Mutating a nanobody against a GAF domain-containing protein

A phenylalanine on one of the target's helices, surrounded by binder side chains, was the most distinctive residue of the site. The target was a GAF domain-containing protein from the Bacteroidota/Chlorobiota group, possibly a single domain of it, and the binder was a 120-residue nanobody. Every structure and binding outcome described here was computed, not measured.

Target sequence: MQKIDFQLNHAQLIKGKLHQTLGNEKNFISNASNFVSLVYHNFDAVSWAGFYFLSNEHLVLGPFQGKSACVRIPISQGVCGSAARNKKTIIVPDVHKFPGYIPCDPTANSEMVIPVIYKNKLIGVFDLDSPIYNRFTQQESELISELLEVLLFNSIVEPLIRYYESTA

Starting nanobody: QVQLQESGGGLVQPGGSLRLSCAASGLVSSRNYWSWYRQAPGKERELVATTLSSSPLTQYADSVKGRFTISRDNAKNTVSLQMNSLKPEDTAVYYCNLAILMSADNEEYWGQGTQVTVSS

Predicted structure:
Amino acid sequence: MQKIDFQLNHAQLIKGKLHQTLGNEKNFISNASNFVSLVYHNFDAVSWAGFYFLSNEHLVLGPFQGKSACVRIPISQGVCGSAARNKKTIIVPDVHKFPGYIPCDPTANSEMVIPVIYKNKLIGVFDLDSPIYNRFTQQESELISELLEVLLFNSIVEPLIRYYESTA
Amino acid sequence: QVQLQESGGGLVQPGGSLRLSCAASGLVSSRNYWSWYRQAPGKERELVATTLSSSPLTQYADSVKGRFTISRDNAKNTVSLQMNSLKPEDTAVYYCNLAILMSADNEEYWGQGTQVTVSS
């Protein structure tokens, strides 16, 4: 069993790395792509990390790290759909006990999904998978939410929103 | 309910300085961002400066870069705007705004506004 060691120094280092990585870049897709890479490589035993963006009644695959994933998830289904509909972070210790789970990656045993809300508007979700049961903690969800705030603050987000609202 | 109260506005000569402050009362999330907006008569409200509470990131309108400085005190739930080298075109009502960037609830709050007048 892997012990997750979440410390103040580690959180500060990750925040500093994010700031350095984003710099003055305002392109949301570029920044989100680097964001995913940062999370994927700085949180142990994360087998997949990525964005899904809301387009009509589907969550559509955005920037990610890991193996190929489902391209479209109905908002009515899965952990991602549940987080989006409820606009709340969902931490699932065992995906096989989650009603309506969509097994895009059969090796995943736990999952965390954070809704991405920009100025009171749901624009998507940020999803993490792990082969380890009970991998994700509330403290990690809070840290990653702070990192998502930095990503959104530093980026021009409105063109992304218009793109997904107009094209489905 | 969170309420915002601005202070520090007034009349000042061109080239002068003012410091605006805004205090939040009530329970405020630690994950918020502060903004100063301004609105001159007959014009749209425009963003002047903004800062994120969880990171030392700041942004400024081009028209105020190098002259204005936004700062915050998270322990006191306050934000300030130091305005130096003031020009007549800085004349406006200045509004404090506090928002939660990733909130599902409509957690955006506005102050009543404070008048800044720059005239000789």

Residues are numbered sequentially along each chain, without an antibody numbering scheme. Each mutant was made from the incumbent, the best design so far, and compared with it.

(1) Binder leucine 52, in CDR2, was mutated to aspartate. It had packed against the target's Val150 and Phe153. The mutation seemed to hurt predicted binding severely and was discarded. No reliable pose emerged, plausibly because a short, charged side chain could not cover two hydrophobic residues.

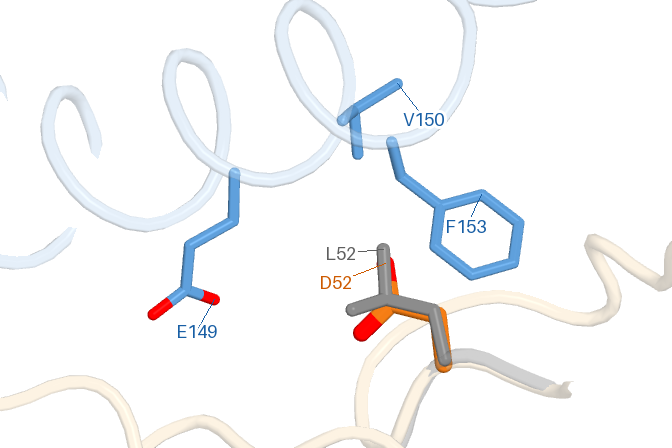
Leucine 52 to aspartate, overlaid on the incumbent's pose near Glu149, Val150 and Phe153, with the old side chain gray, the new orange and target residues blue. Dashes in these pictures mark polar contacts in a single prediction; the text follows the consensus of the predictions, so the two can differ.

(2) The same leucine 52, lying against target Val150 and Phe153, was mutated to threonine. The computed change in binding was a large decrease, and leucine stayed. The complex could not be modelled confidently. Since threonine is neutral, charge alone seemed an insufficient explanation: both replacements lacked leucine's nonpolar reach.

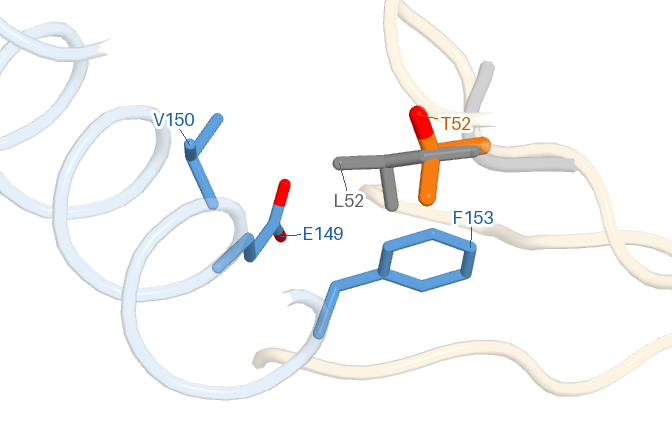
Leucine 52 to threonine, overlaid on the incumbent's pose near Glu149, Val150 and Phe153.

(3) Binder valine 28, in CDR1 and without steady target contact, was mutated to isoleucine. As modelled, this appeared to impair binding, and it was dropped. The mutant had no dependable pose, a result the contacts did not explain.

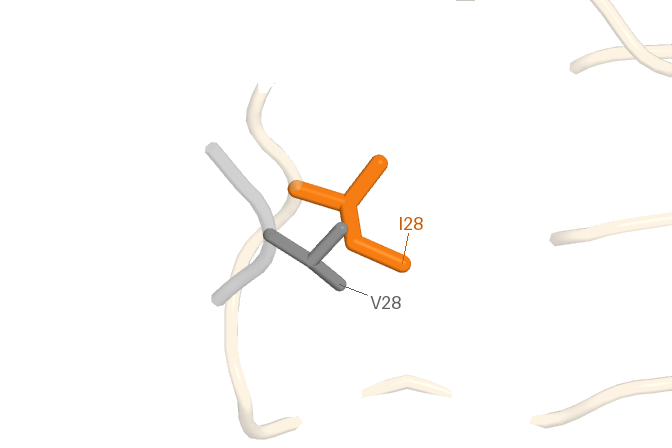
Valine 28 to isoleucine, with no target residue close enough to draw.

(4) Binder isoleucine 100, in CDR3 and also without steady contact, was mutated to arginine. Following this mutation, the nanobody was predicted to bind more strongly, and it became the incumbent. Arg100 made no lasting contact either, but neighbouring Leu101 gained packing against target Lys119. Any benefit was probably indirect, perhaps through the loop's conformation.

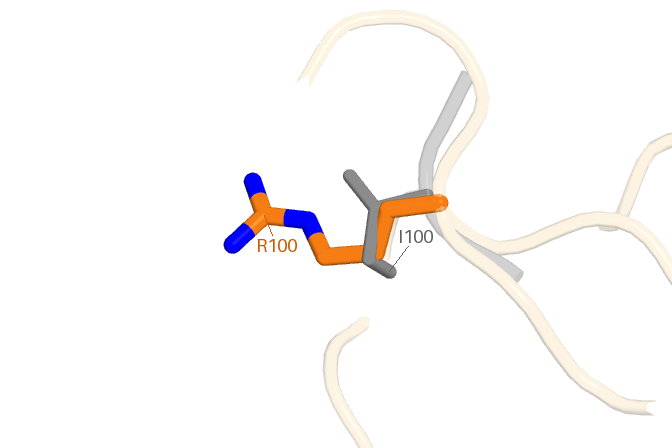
Isoleucine 100 to arginine, with no target residue close enough to draw.

(5) In CDR3, leucine 101 was mutated to arginine and serine 103 to aspartate. The leucine had packed on target Tyr118, Lys119, Glu149, Leu152 and Phe153 and shared a backbone hydrogen bond with Lys119; the serine had grazed Ile117 and Asn120. The pair seemed to hurt predicted binding badly and was rejected. No trustworthy pose remained. Placing charges against a partly hydrophobic surface was a likely cause, though neither mutation was tested alone.

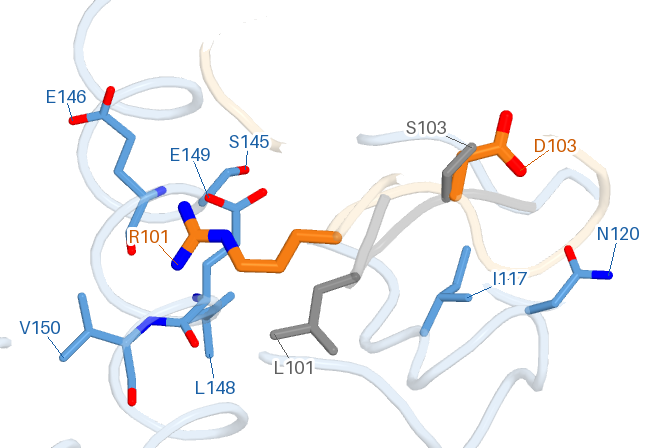
Leucine 101 to arginine and serine 103 to aspartate, overlaid on the incumbent's pose near Ile117, Asn120 and residues including Leu148 and Glu149.

(6) In CDR2, leucine 57 was mutated to isoleucine and glutamine 59 to tryptophan. Leu57 had packed on target His19, Val150 and Phe153, while Gln59 had hydrogen-bonded to Lys26 and rested on Phe153. Computed binding fell steeply, and the incumbent stood. The pose became uncertain. Altered branching at 57, or a bulky ring replacing the amide at 59, could have disturbed the fit around Phe153.

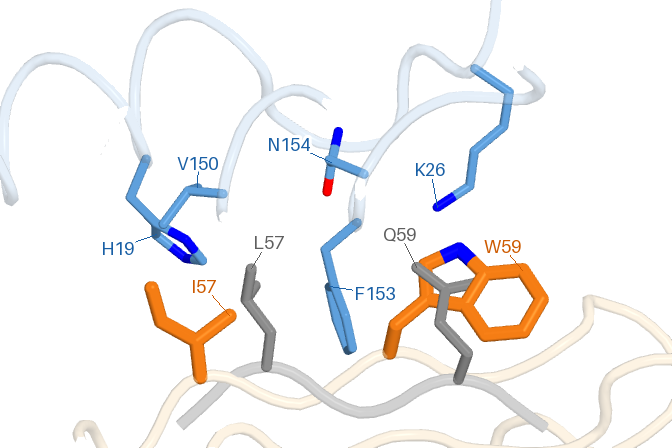
Leucine 57 to isoleucine and glutamine 59 to tryptophan, with His19, Lys26, Val150, Phe153 and Asn154.

(7) Binder serine 53, a CDR2 residue with no steady contact, was mutated to glutamate. In the model, this appeared to leave binding essentially unaffected, and it was not kept. Glu53 also stayed clear of the target, which probably explained why its charge was tolerated, although Leu52 picked up packing on target Glu149.

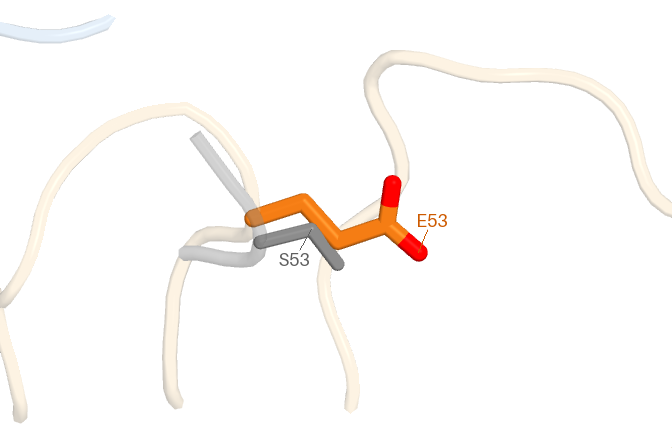
Serine 53 to glutamate, with no target residue close enough to draw.

(8) Binder aspartate 105, in CDR3, was mutated to valine. It had only brushed Asn120 in a target loop. The resulting nanobody was predicted to bind more strongly and became the incumbent. Val105 and Ser103 each formed a backbone hydrogen bond to Asn120, Asn106 packed against it, and Leu52 reached Glu149. Valine may have helped by shaping the backbone or removing a charge, letting CDR3 settle against that loop.

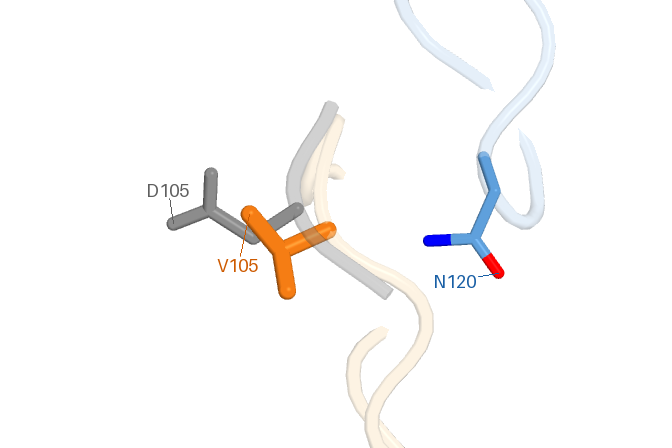
Aspartate 105 to valine, beside Asn120.

(9) In CDR3, asparagine 106 and glutamate 107 were both mutated to tryptophan. The former had packed on target Asn120, and the latter had scarcely reached it. The mutations seemed to harm predicted binding greatly and were abandoned. No convincing pose was found; two large rings may have been too much for this polar edge of the site.

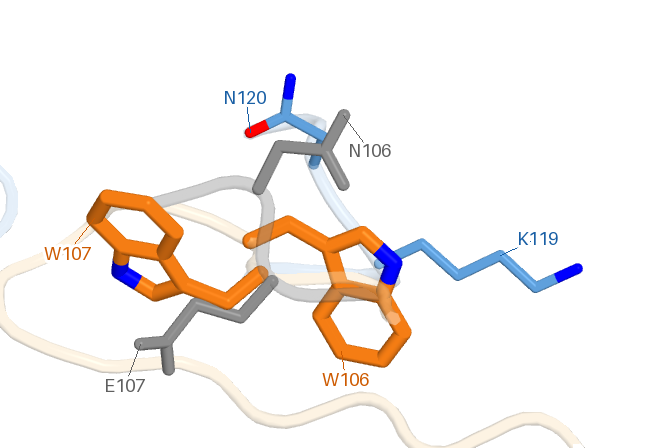
Asparagine 106 and glutamate 107 to tryptophan, with Lys119 and Asn120.

(10) Binder methionine 102, in CDR3, was mutated to phenylalanine. It had lain against Leu148, Glu149 and Leu152 on the target helix. The computed effect was a large decrease in binding, so methionine was retained. Phe102 touched Tyr118, Glu149, Leu152 and Phe153 but no longer Leu148. Binder Tyr33 gained Phe153, while Leu101 lost Tyr118, Leu52 lost Glu149, and Ser54 lost its hydrogen bond to Glu149. The rigid ring apparently could not lie where the flexible methionine had, and shifted the interface.

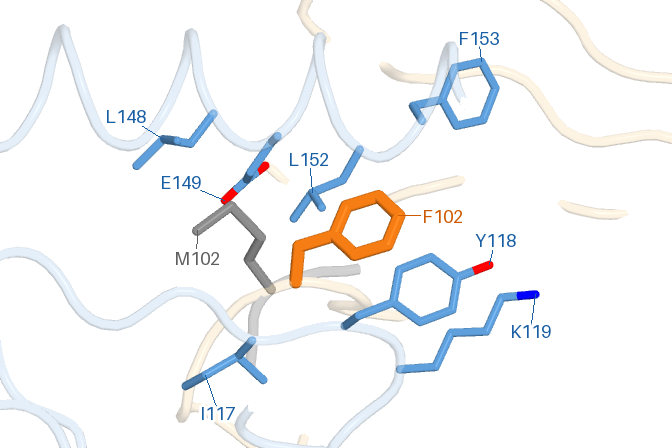
Methionine 102 to phenylalanine, with target residues including Tyr118, Leu148, Glu149, Leu152 and Phe153.

(11) In CDR3, valine 105 was mutated to isoleucine and asparagine 106 to serine. Both had engaged target Asn120, by a backbone hydrogen bond and by packing respectively. The modelled pair appeared to leave binding about the same and was not adopted. Ile105 kept the bond, Ser106 made only glancing contact, and Ser54 gained packing on target Glu146. This suggested that the backbone bond mattered more than the packing at 106.

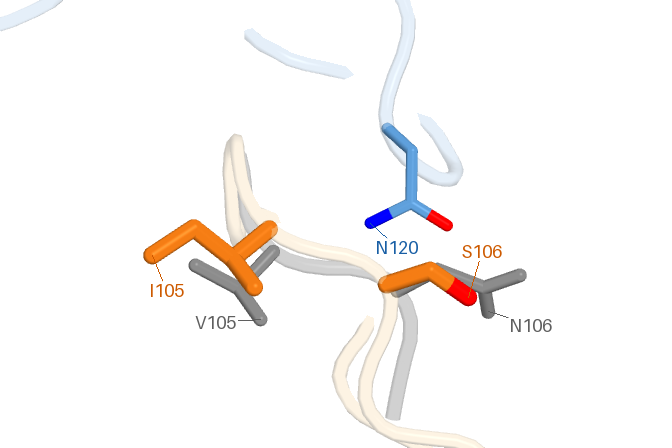
Valine 105 to isoleucine and asparagine 106 to serine, beside Asn120.

(12) In CDR3, leucine 101 was mutated to phenylalanine and glutamate 107 to aspartate. The leucine had touched target Tyr118, Lys119, Glu149, Leu152 and Phe153, with a backbone bond to Lys119; the glutamate had grazed Asn120. After these mutations, the nanobody was predicted to bind more strongly and became the incumbent. Phe101 packed only on Glu149, Leu152 and Phe153, and Asp107 made no steady contact. Binder Ser30 gained a hydrogen bond to Glu146, Ser54 packed on Glu146 and Arg31 on Glu149, while Leu52 and Ser54 lost Glu149 and Asn106 lost Asn120. An aromatic ring may have suited the helix face, but the credit could not be divided between the mutations.

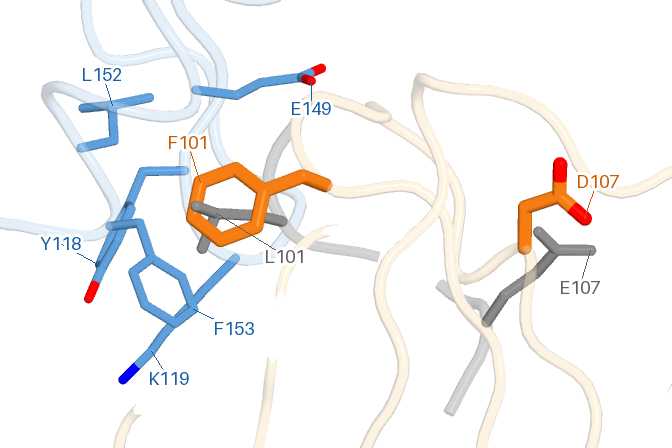
Leucine 101 to phenylalanine and glutamate 107 to aspartate, with Tyr118, Lys119, Glu149, Leu152 and Phe153.

(13) Binder threonine 58, in CDR2 and only just touching target Phe153, was mutated to leucine. This seemed to hurt predicted binding severely and was discarded. No reliable pose was obtained. So faint a contact did not explain the loss, though threonine may have helped position its neighbours, Leu57 and Gln59.

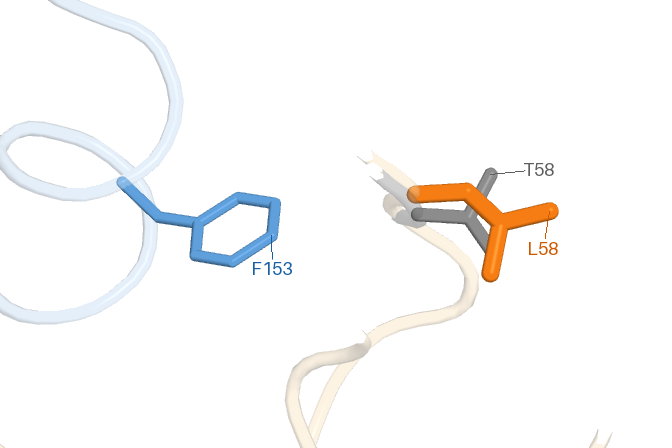
Threonine 58 to leucine, near Phe153.

(14) Binder leucine 52, still packed on target Val150 and Phe153, was mutated to threonine in the current incumbent. Computed binding again dropped sharply, and leucine remained. The pose was once more uncertain, suggesting that the CDR3 mutations had not relieved the need for hydrophobic packing here.

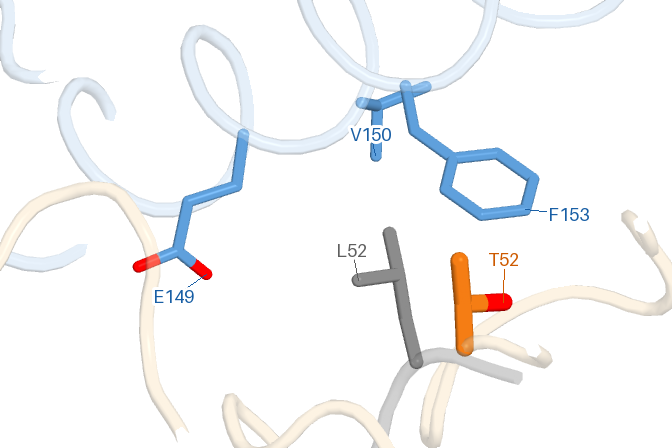
Leucine 52 to threonine, with Glu149, Val150 and Phe153.

(15) Binder serine 55, in CDR2, was mutated to glycine, and phenylalanine 101 back to leucine. The serine had hydrogen-bonded to target His19, and the phenylalanine had packed on Glu149, Leu152 and Phe153. As modelled, the pair appeared to impair binding and was dropped. Gly55 lost the bond, while Leu101 recovered its earlier contacts with Tyr118 and Lys119. Leu57 gained Val150 and Ser103 a backbone-to-backbone bond with Asn120, but Ser30 lost Glu146 and Met102 lost Ile117 and Ser145. Removing either the hydroxyl or the ring could have been responsible.

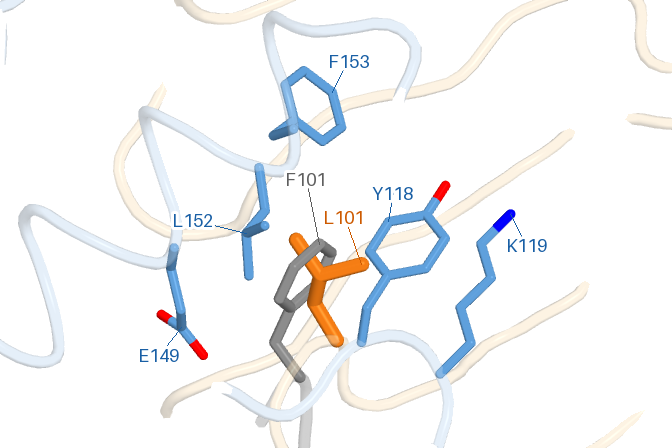
Phenylalanine 101 to leucine, with Tyr118, Lys119, Glu149, Leu152 and Phe153.

(16) Binder alanine 104, in CDR3 and packed against Lys87 in a target loop, was mutated to leucine. With this mutation, the nanobody was predicted to bind far more weakly, and alanine was kept. Leu104 touched Lys87, Ile117 and Asn120, and Leu57 gained Asn154. However, Ser103 and Val105 lost their backbone bonds to Asn120, and Arg31 lost Ser145. The larger side chain probably pushed CDR3 out of its hydrogen-bonding position.

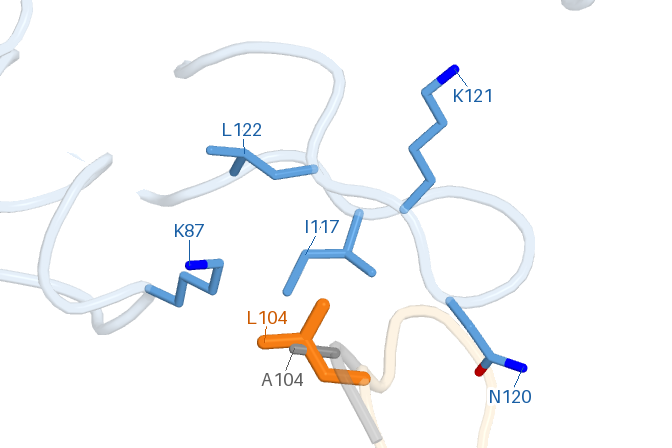
Alanine 104 to leucine, with Lys87, Ile117, Asn120, Lys121 and Leu122.

The best design was mutant 12, which carried isoleucine 100 to arginine, leucine 101 to phenylalanine, aspartate 105 to valine and glutamate 107 to aspartate. It was predicted to bind far better than the starting nanobody, with moderate confidence in its interface.

Final nanobody: QVQLQESGGGLVQPGGSLRLSCAASGLVSSRNYWSWYRQAPGKERELVATTLSSSPLTQYADSVKGRFTISRDNAKNTVSLQMNSLKPEDTAVYYCNLARFMSAVNDEYWGQGTQVTVSS

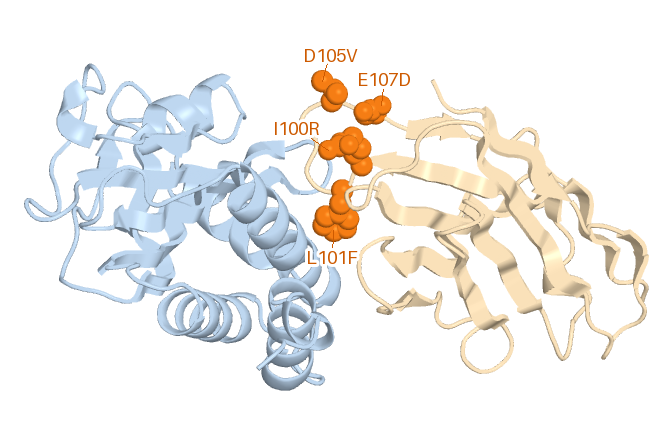
The final complex, with the target pale blue, the binder pale orange and the side chains that differ from the start as orange spheres.

The predictions favored hydrophobic coverage of the target's Phe153 and its helical neighbours: leucine at binder positions 52 and 57, phenylalanine at 101, and a flexible methionine at 102 reaching Leu148, Leu152 and Ile117. Thr50 and Gln59 completed the packing around Phe153. At the polar rim, the favored design used Arg31 for salt bridges to target Glu142 and Glu149, and Ser30 and Ser55 for hydrogen bonds to Glu146 and His19. In CDR3, the models preferred a small alanine at 104, valine or isoleucine at 105 with its backbone bonded to Asn120, and arginine over isoleucine at 100. They disfavored short polar residues at 52, isoleucine at 28, leucine at 58 or 104, and phenylalanine at 102. The paired mutations that put charges at 101 and 103, isoleucine and tryptophan at 57 and 59, or tryptophans at 106 and 107 were likewise predicted to be best avoided.